# Changing a nanobody against UPF0310 protein CBF30_03365

The target is UPF0310 protein CBF30_03365 from Enterococcaceae.

Target sequence: MNATRYWIGVASYDHVSTGVKQQFCQVCHGKSTPLNRMNTGDWLIYYSPKYHFKDSEPYQHFTALGQILDAAAYQVEMAPHFLPFRRDVRYRKNITPLALSFVQQHPLWSEYQSRLRFGHFEIPHELFALIGKELTKYK

Starting nanobody, numbered sequentially along the chain: EVQLVESGGGLVQAGGSLRLSCVASGIIASIEGAAWYRQPPGNERDWVATIWDGDPEYADSVKGRFTVSRDNAKNTLYLQMNSLEPEDTATYYCWDIFTPIWGQGTLVTVSS

Predicted structure:
Amino acid sequence: MNATRYWIGVASYDHVSTGVKQQFCQVCHGKSTPLNRMNTGDWLIYYSPKYHFKDSEPYQHFTALGQILDAAAYQVEMAPHFLPFRRDVRYRKNITPLALSFVQQHPLWSEYQSRLRFGHFEIPHELFALIGKELTKYK
Amino acid sequence: EVQLVESGGGLVQAGGSLRLSCVASGIIASIEGAAWYRQPPGNERDWVATIWDGDPEYADSVKGRFTVSRDNAKNTLYLQMNSLEPEDTATYYCWDIFTPIWGQGTLVTVSS
């Protein structure tokens, strides 16, 4: 049995929005390994560098908050020849997207900024709480 | 400062029931997501149940047996535990997802 862990996943806001509506997460272009690192009951925040996947303009907001459910990763067919892995997530309703600039001023974030390019990584509880409180501030 | 205090633990026979309480004290604007965790003897803490937005979610091992609820007027979180099994023996902690402080917990011992 493992201590609870906290994660950031990276995906465009349109993809995050689909996952929030359908109660799943998909990270790292649909790979299973990042999903299997997360334990049941772990917490997930999404960061969205772009609003739509193909946009040229940045969006750069945190866009979702949820908890990893007690189910194994599973594979779906999203399109011909695209069969990504997913994991069930319970998402918080009524969040307000939070600009990346909010955390860039915080000393703790400097160690994690470069990890956004990896698409999925663990964060300390303090950083999770900092972001999560702001995401849920306006309910 | 927020403090969370667990109570209601004790010794119970297998098949029995207990109701745990978690009282929030101090100044609380709101508890956005409340959860129960448990730590079996010699093991790490495991997630048990979460309630936020009024909707509960449970670990598979307790689904159908445990019920989490919240009384906002009293700043109290409850865990109703039915059909208890020896495997449910643990120290139970309540926890707010944004507050990194654990209380002392309340011990539940389920005998066969």

All structures and binding effects here are computed rather than measured, and they may be mistaken.

1. What happens when the binder takes the changes D53Y in CDR2 and T99Q in CDR3? Prediction: The modelled interaction gets much weaker than in the starting design, which remains the parent sequence. There, binder D53 lies against target R92 and K93, forming a salt bridge with the first and a hydrogen bond to the backbone of the second, while binder T99 only grazes target H125. Removing an acid beside two basic residues is a plausible cost, but the variant cannot be placed reliably on the target, and neither change can be blamed alone.

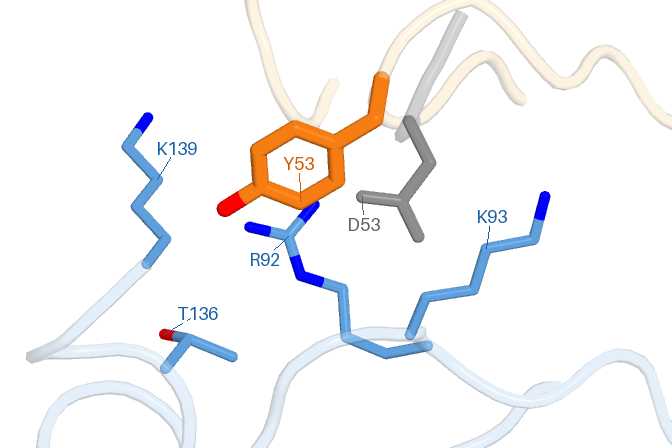
D53Y is shown with the variant laid onto the parent's pose, the old side chain in gray, the new one in orange, and target R92, K93, T136 and K139 in blue. These views use one predicted model apiece and draw its polar contacts as dashes; some don't hold up in repeat predictions, and the text doesn't count them.

2. How does the binder respond to S30D in CDR1 together with T99I? Prediction: The variant ranks worse, and the parent sequence stands. Binder S30 has no lasting contact in the parent, and T99 hardly reaches target H125. One change adds a negative charge and the other replaces a hydroxyl with hydrocarbon, but the variant's pose is uncertain and the contacts do not explain the decline.

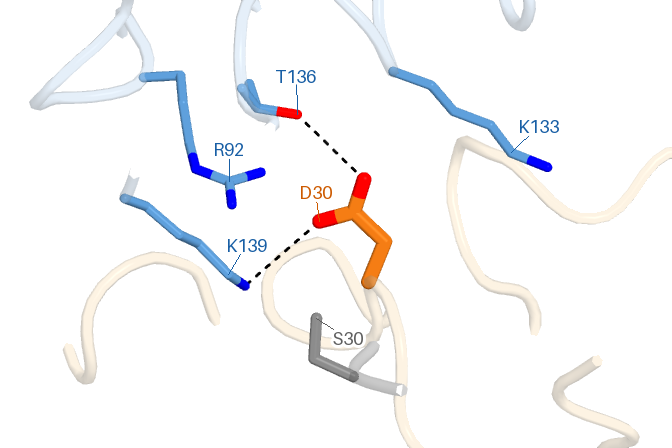
S30D is shown with target R92, K133, T136 and K139.

3. What do A59N in CDR2 and P100S in CDR3 do? Prediction: Computed binding goes down, so neither change is kept. In the parent, binder A59 brushes target D70 and binder P100 rests against target H125. Serine offers less surface than proline and frees the backbone, while asparagine needs more room than alanine. Either could matter, and there is no dependable pose from which to judge.

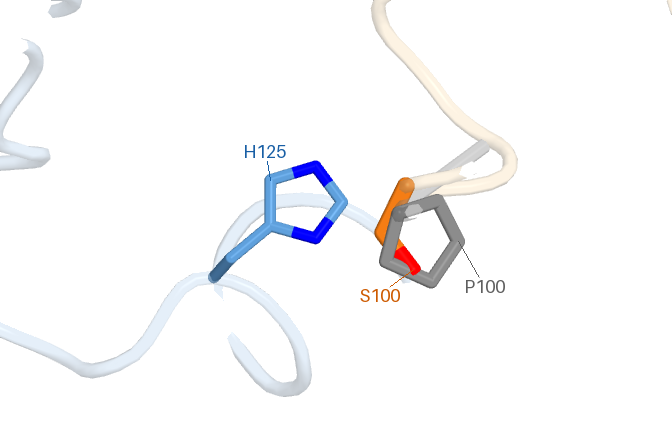
P100S is shown with target H125.

4. What follows from I31G in CDR1 and E57V in CDR2? Prediction: The variant is predicted to bind better and becomes the parent sequence. Binder I31 has no stable contact, whereas the backbone of G31 hydrogen-bonds to target R92, perhaps because glycine lets the loop take a new shape. Binder E57 lies against target L69, while the shorter V57 only skims target Q67 and L69. The gain comes even though binder E32 loses its salt bridges to target R92 and K139 and its packing against K139. The share due to each change is unknown.

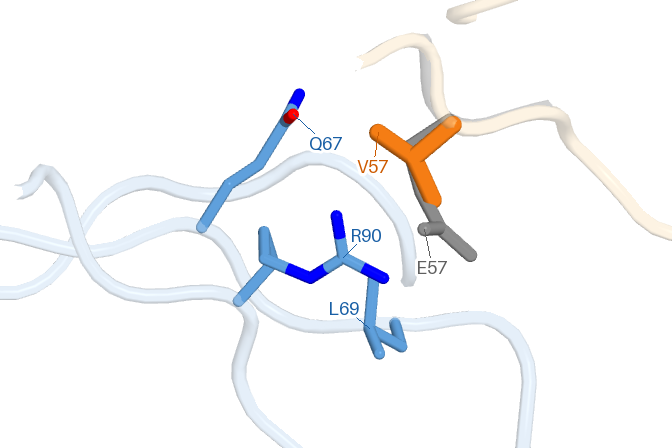
E57V is shown with target Q67, L69 and R90.

5. What is the effect of P100N alone? Prediction: The modelled interaction gets much stronger, and N100 joins the parent sequence. Both proline and asparagine sit against target H125, and the only other difference in contacts is that binder W52 stops touching target Y91. The contacts therefore do not account for so large a gain. Asparagine supplies a backbone NH and a small polar side chain, which may suit the shape of this end of CDR3.

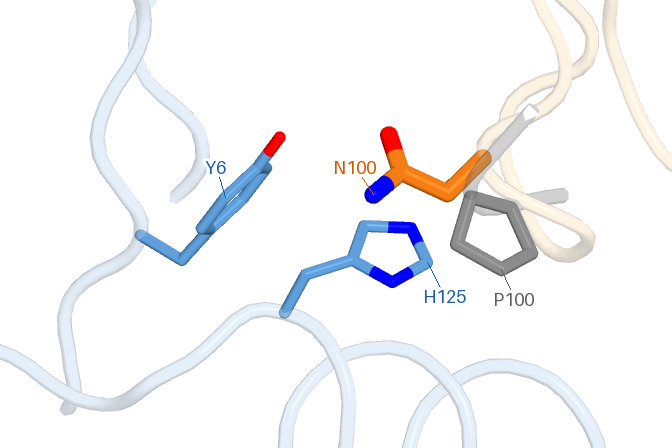
P100N is shown with target Y6 and H125.

6. How does a variant with D55F in CDR2 and T99L fare? Prediction: It ranks far worse and is dropped. Binder D55 forms a salt bridge with target R90, whereas F55 merely leans on that arginine, and the neighbouring binder P56 loses its backbone hydrogen bond to it. Binder L99, like T99, makes only glancing contact with target H125. Losing two polar links to R90 is the likelier cause, although the leucine may contribute.

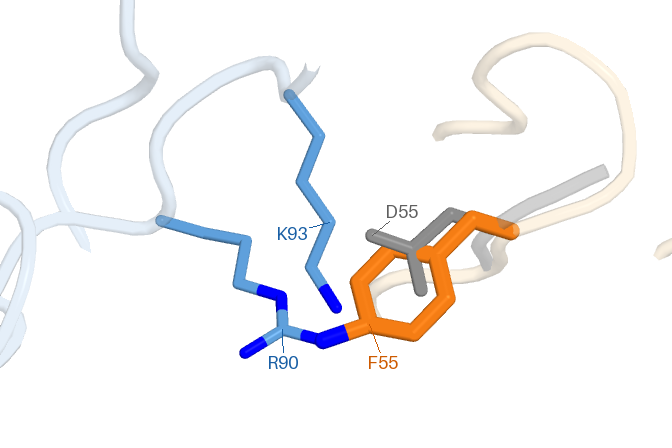
D55F is shown with target R90 and K93.

7. What does F98W in CDR3 do? Prediction: Computed binding stays about level, and the parent sequence keeps F98. Either ring lies against target F128, A129, G132 and K133, along one face of a helix. The small alanine and glycine probably leave room for a flat aromatic group, but the larger tryptophan finds no additional partner.

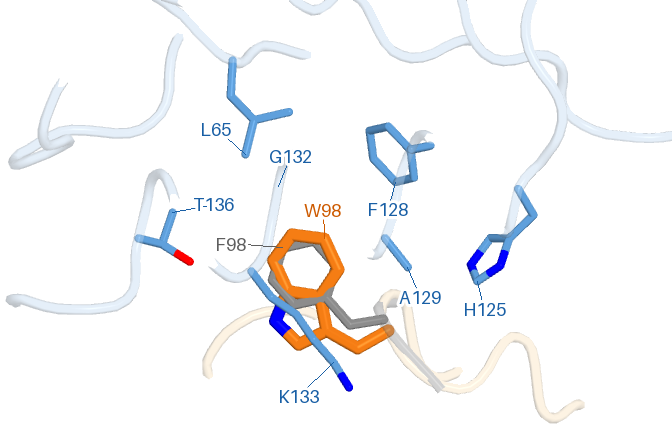
F98W is shown with target residues including F128, A129, G132 and K133.

8. What happens with D55P alone? Prediction: The binder is predicted to bind worse, so D55 stays. The salt bridge to target R90 gives way to a backbone hydrogen bond from binder P55, while binder P56 loses its own backbone bond to R90. Binder D53 gains packing and a salt bridge with target R92, which does not make up the difference. This suggests that an acid at position 55 is valuable, though two consecutive prolines may also constrain the loop.

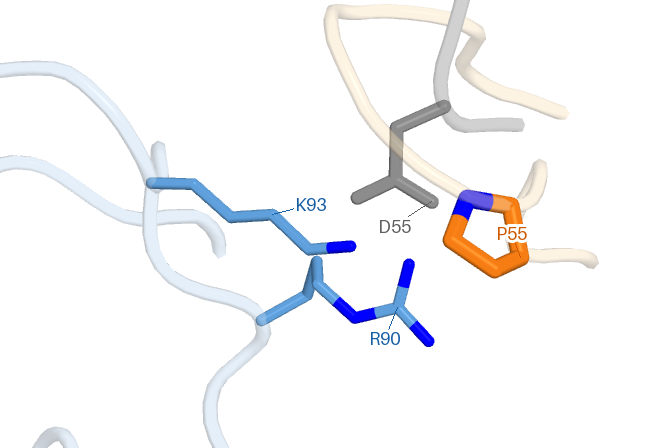
D55P is shown with target R90 and K93.

9. How does N100H compare with the parent sequence? Prediction: The predicted affinity falls sharply, and N100 is retained. Histidine contacts target H125 just as asparagine does, so the partners alone give no explanation. The bulkier ring may fit this part of CDR3 poorly. Evidently, being polar and free of proline's constraints is not enough at this position.

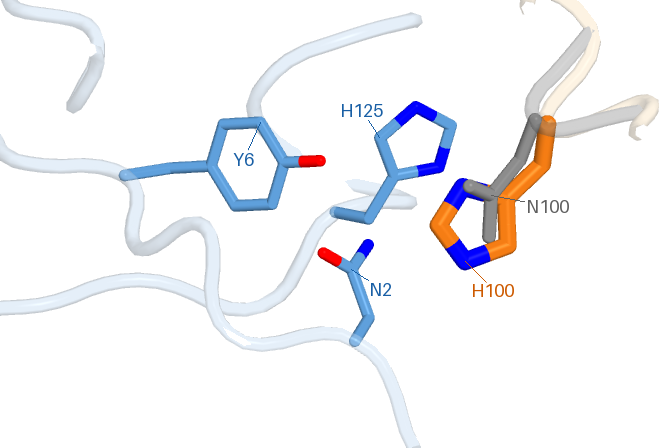
N100H is shown with target N2, Y6 and H125.

10. What comes of pairing E32F in CDR1 with D53Y? Prediction: Computed binding goes down steeply, and the parent sequence is unchanged. Binder position 32 has no regular partner as either glutamate or phenylalanine. Binder D53, which in this parent only grazes target R92 and N94, becomes a tyrosine resting against target R92 and K139, while binder W95 loses contact with target W43. Removing two acids near a basic patch may outweigh the new packing. Both variants so far with D53Y rank far worse, but each carries a second change.

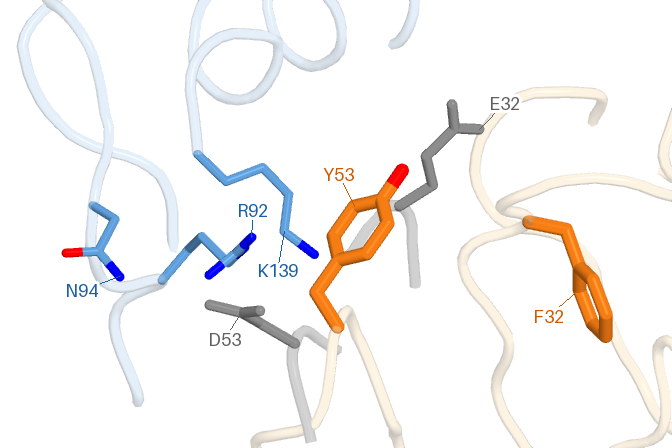
D53Y and E32F are shown with target R92, N94 and K139.

11. What is the effect of G31L alone? Prediction: The modelled interaction gets weaker, so the parent sequence keeps glycine. The backbone hydrogen bond from binder G31 to target R92 disappears, and leucine makes no lasting contact in return. The original isoleucine also lacks this bond, which supports the idea that glycine helps the backbone reach the arginine.

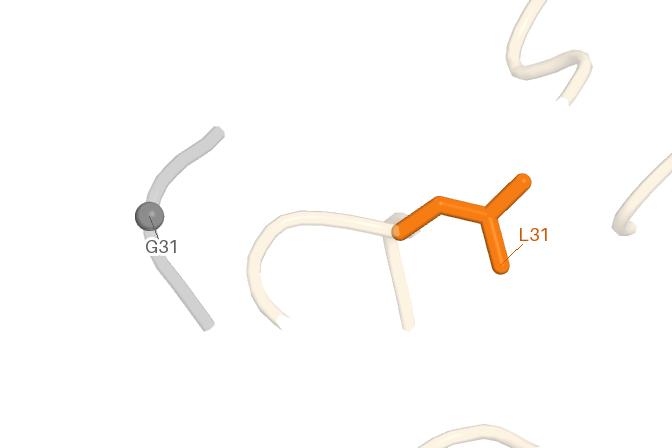
G31L is shown with the old binder laid onto the new pose and no target residue near enough to draw.

12. What happens when G31L and F98W are combined? Prediction: The variant ranks about the same as the parent sequence and does not replace it. Binder L31 again lacks the bond to target R92, and binder W98 covers the same target residues as phenylalanine: F128, A129, G132 and K133. In the binder's framework, R45 gains contact with target A3. Tryptophan, roughly neutral alone, seems to offset the cost of leucine, although the contacts do not clearly show how. The effects of single changes need not add up.

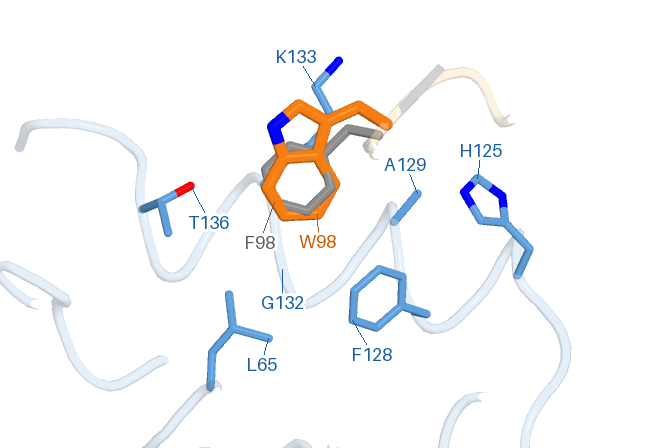
F98W is shown with target L65, H125, F128, A129, G132, K133 and T136.

13. How does the binder respond to V57Q with F98Y? Prediction: It is predicted to bind much worse, and both changes are discarded. Binder V57 lies against target R90 in this parent, as does Q57 in the variant, but binder P56 loses its backbone bond to that arginine. Binder Y98 hydrogen-bonds to target T136 and the backbone of target G132, keeping the other helix contacts but losing target F128. Binder D53 also gains a salt bridge to target R92. The new polar bonds may fail to repay the lost contacts and the cost of taking a hydroxyl out of water, though the two changes cannot be separated.

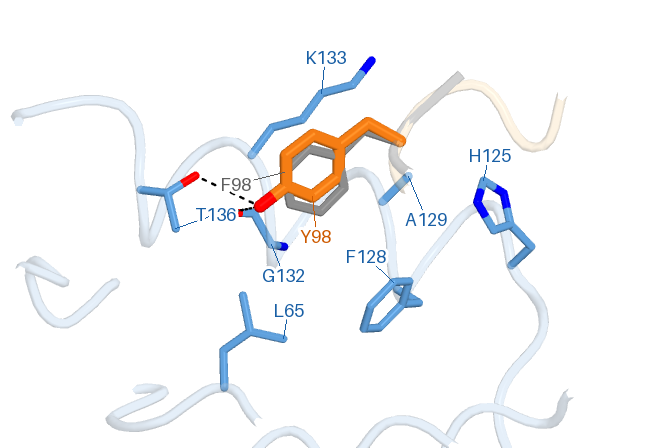
F98Y is shown with target residues including F128, A129, G132, K133 and T136.

14. What do P56T in CDR2 and T99N do together? Prediction: The predicted affinity rises, and both enter the parent sequence. Binder T56 preserves the backbone hydrogen bond to target R90, and N99 stays peripheral, brushing target K133 as well as H125. Target R92 gains a backbone hydrogen bond with binder W52 and a salt bridge with binder D55, while binder W95 loses contact with target W43. Replacing proline may let CDR2 settle around both arginines, but the credit belongs to the pair of changes.

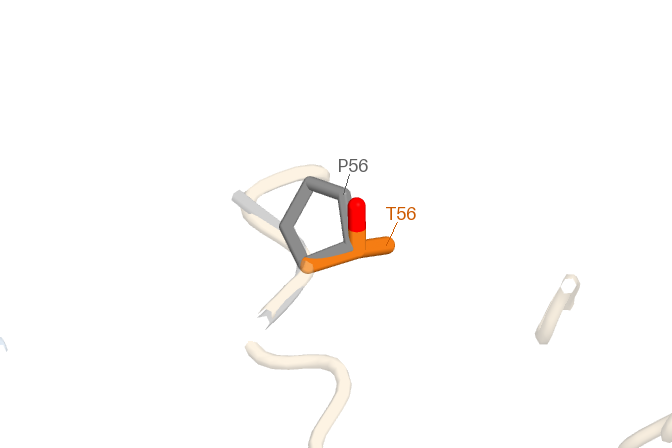
P56T is shown with no target residue near enough to draw.

15. How does a variant with S30R and V57Y fare? Prediction: It ranks worse and is not carried forward. In this parent, binder S30 has a backbone hydrogen bond to target K139, which R30 lacks. Binder Y57 keeps valine's contact with target R90, spreads onto target Q67 and L69, and hydrogen-bonds to Q67. Binder W47, D53 and Y93 also gain contacts with target L69, K139 and M1, respectively. However, binder T50 leaves target W43, and the polar links from binder W52 and D55 to target R92 vanish. Those specific links may be worth more than broader packing, and another positive charge may be unwelcome near K139.

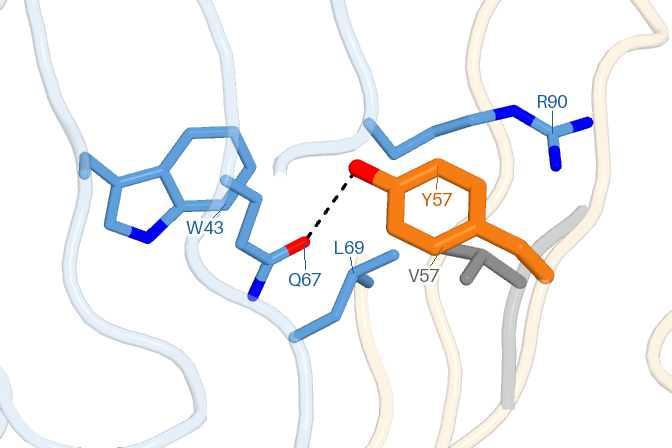
V57Y is shown with target W43, Q67, L69 and R90.

16. What follows from S30W with F98I? Prediction: Computed binding goes down, leaving the parent sequence in place. Binder W30 loses serine's backbone bond to target K139 and finds no steady partner, although binder E32 gains a salt bridge to that lysine. Where binder F98 spans target F128, A129, G132 and K133, I98 reaches only A129. A branched side chain probably covers this helix less well than a ring, but either change could contribute to the decline.

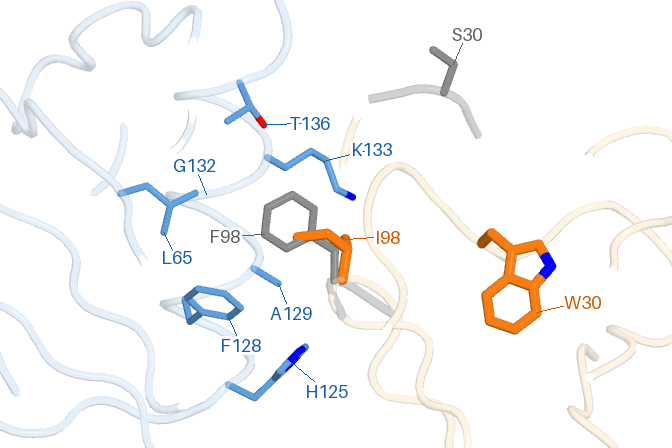
F98I and S30W are shown with target residues including F128, A129, G132 and K133.

The best design overall is variant 14, which carries I31G, P56T, E57V, T99N and P100N. It is predicted to bind far better than the starting nanobody, and its interface is modelled with confidence.

Final sequence: EVQLVESGGGLVQAGGSLRLSCVASGIIASGEGAAWYRQPPGNERDWVATIWDGDTVYADSVKGRFTVSRDNAKNTLYLQMNSLEPEDTATYYCWDIFNNIWGQGTLVTVSS

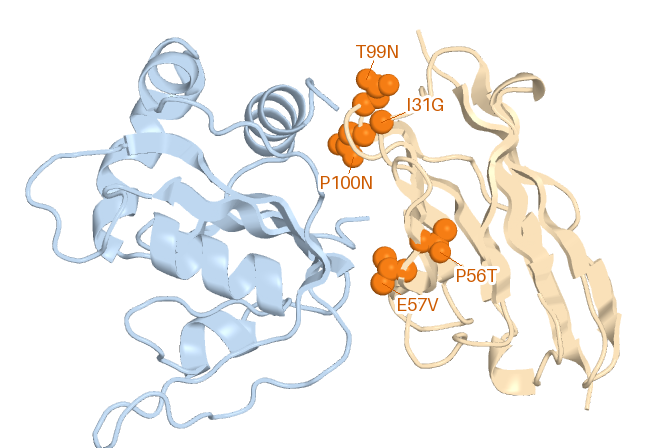
The whole final complex is shown with the target in pale blue, the binder in pale orange, and the side chains that differ from the start as orange spheres.

Against this target, the predictions favor a CDR2 that meets target R90 and R92 with an acid and with backbone hydrogen bonds. Binder D55 bridges both arginines, T56 and W52 supply the backbone bonds, and the compact V57 rests against R90. In CDR1, they favor glycine at 31, although its bond to target R92 is absent from the final model, and serine at 30, whose backbone reaches target K139.

In CDR3, they favor phenylalanine at 98 against the target helix from F128 to K133, with tryptophan about as good, and asparagine at 100 beside target H125, the one gain traced to a single change. Several unvaried binder residues also carry the modelled interface: W47 on target T40, G41 and Q67, W52 on target W43 and L65, W95 on target Y6, and I97 on target W43 and F128. Binder Y37 and T50 add hydrogen bonds to target T4 and Q67, respectively.

As single changes, the predictions disfavor proline at binder position 55, histidine or proline in place of N100, and leucine at 31. With less certainty, because the evidence comes from paired changes, they also discourage aromatic replacements for the binder's acids at 32, 53 and 55, bulky residues at 30, glutamine or tyrosine at 57, and tyrosine or isoleucine at 98. Variants that add contacts while giving up polar links from CDR2 to target R90 or R92 consistently rank worse.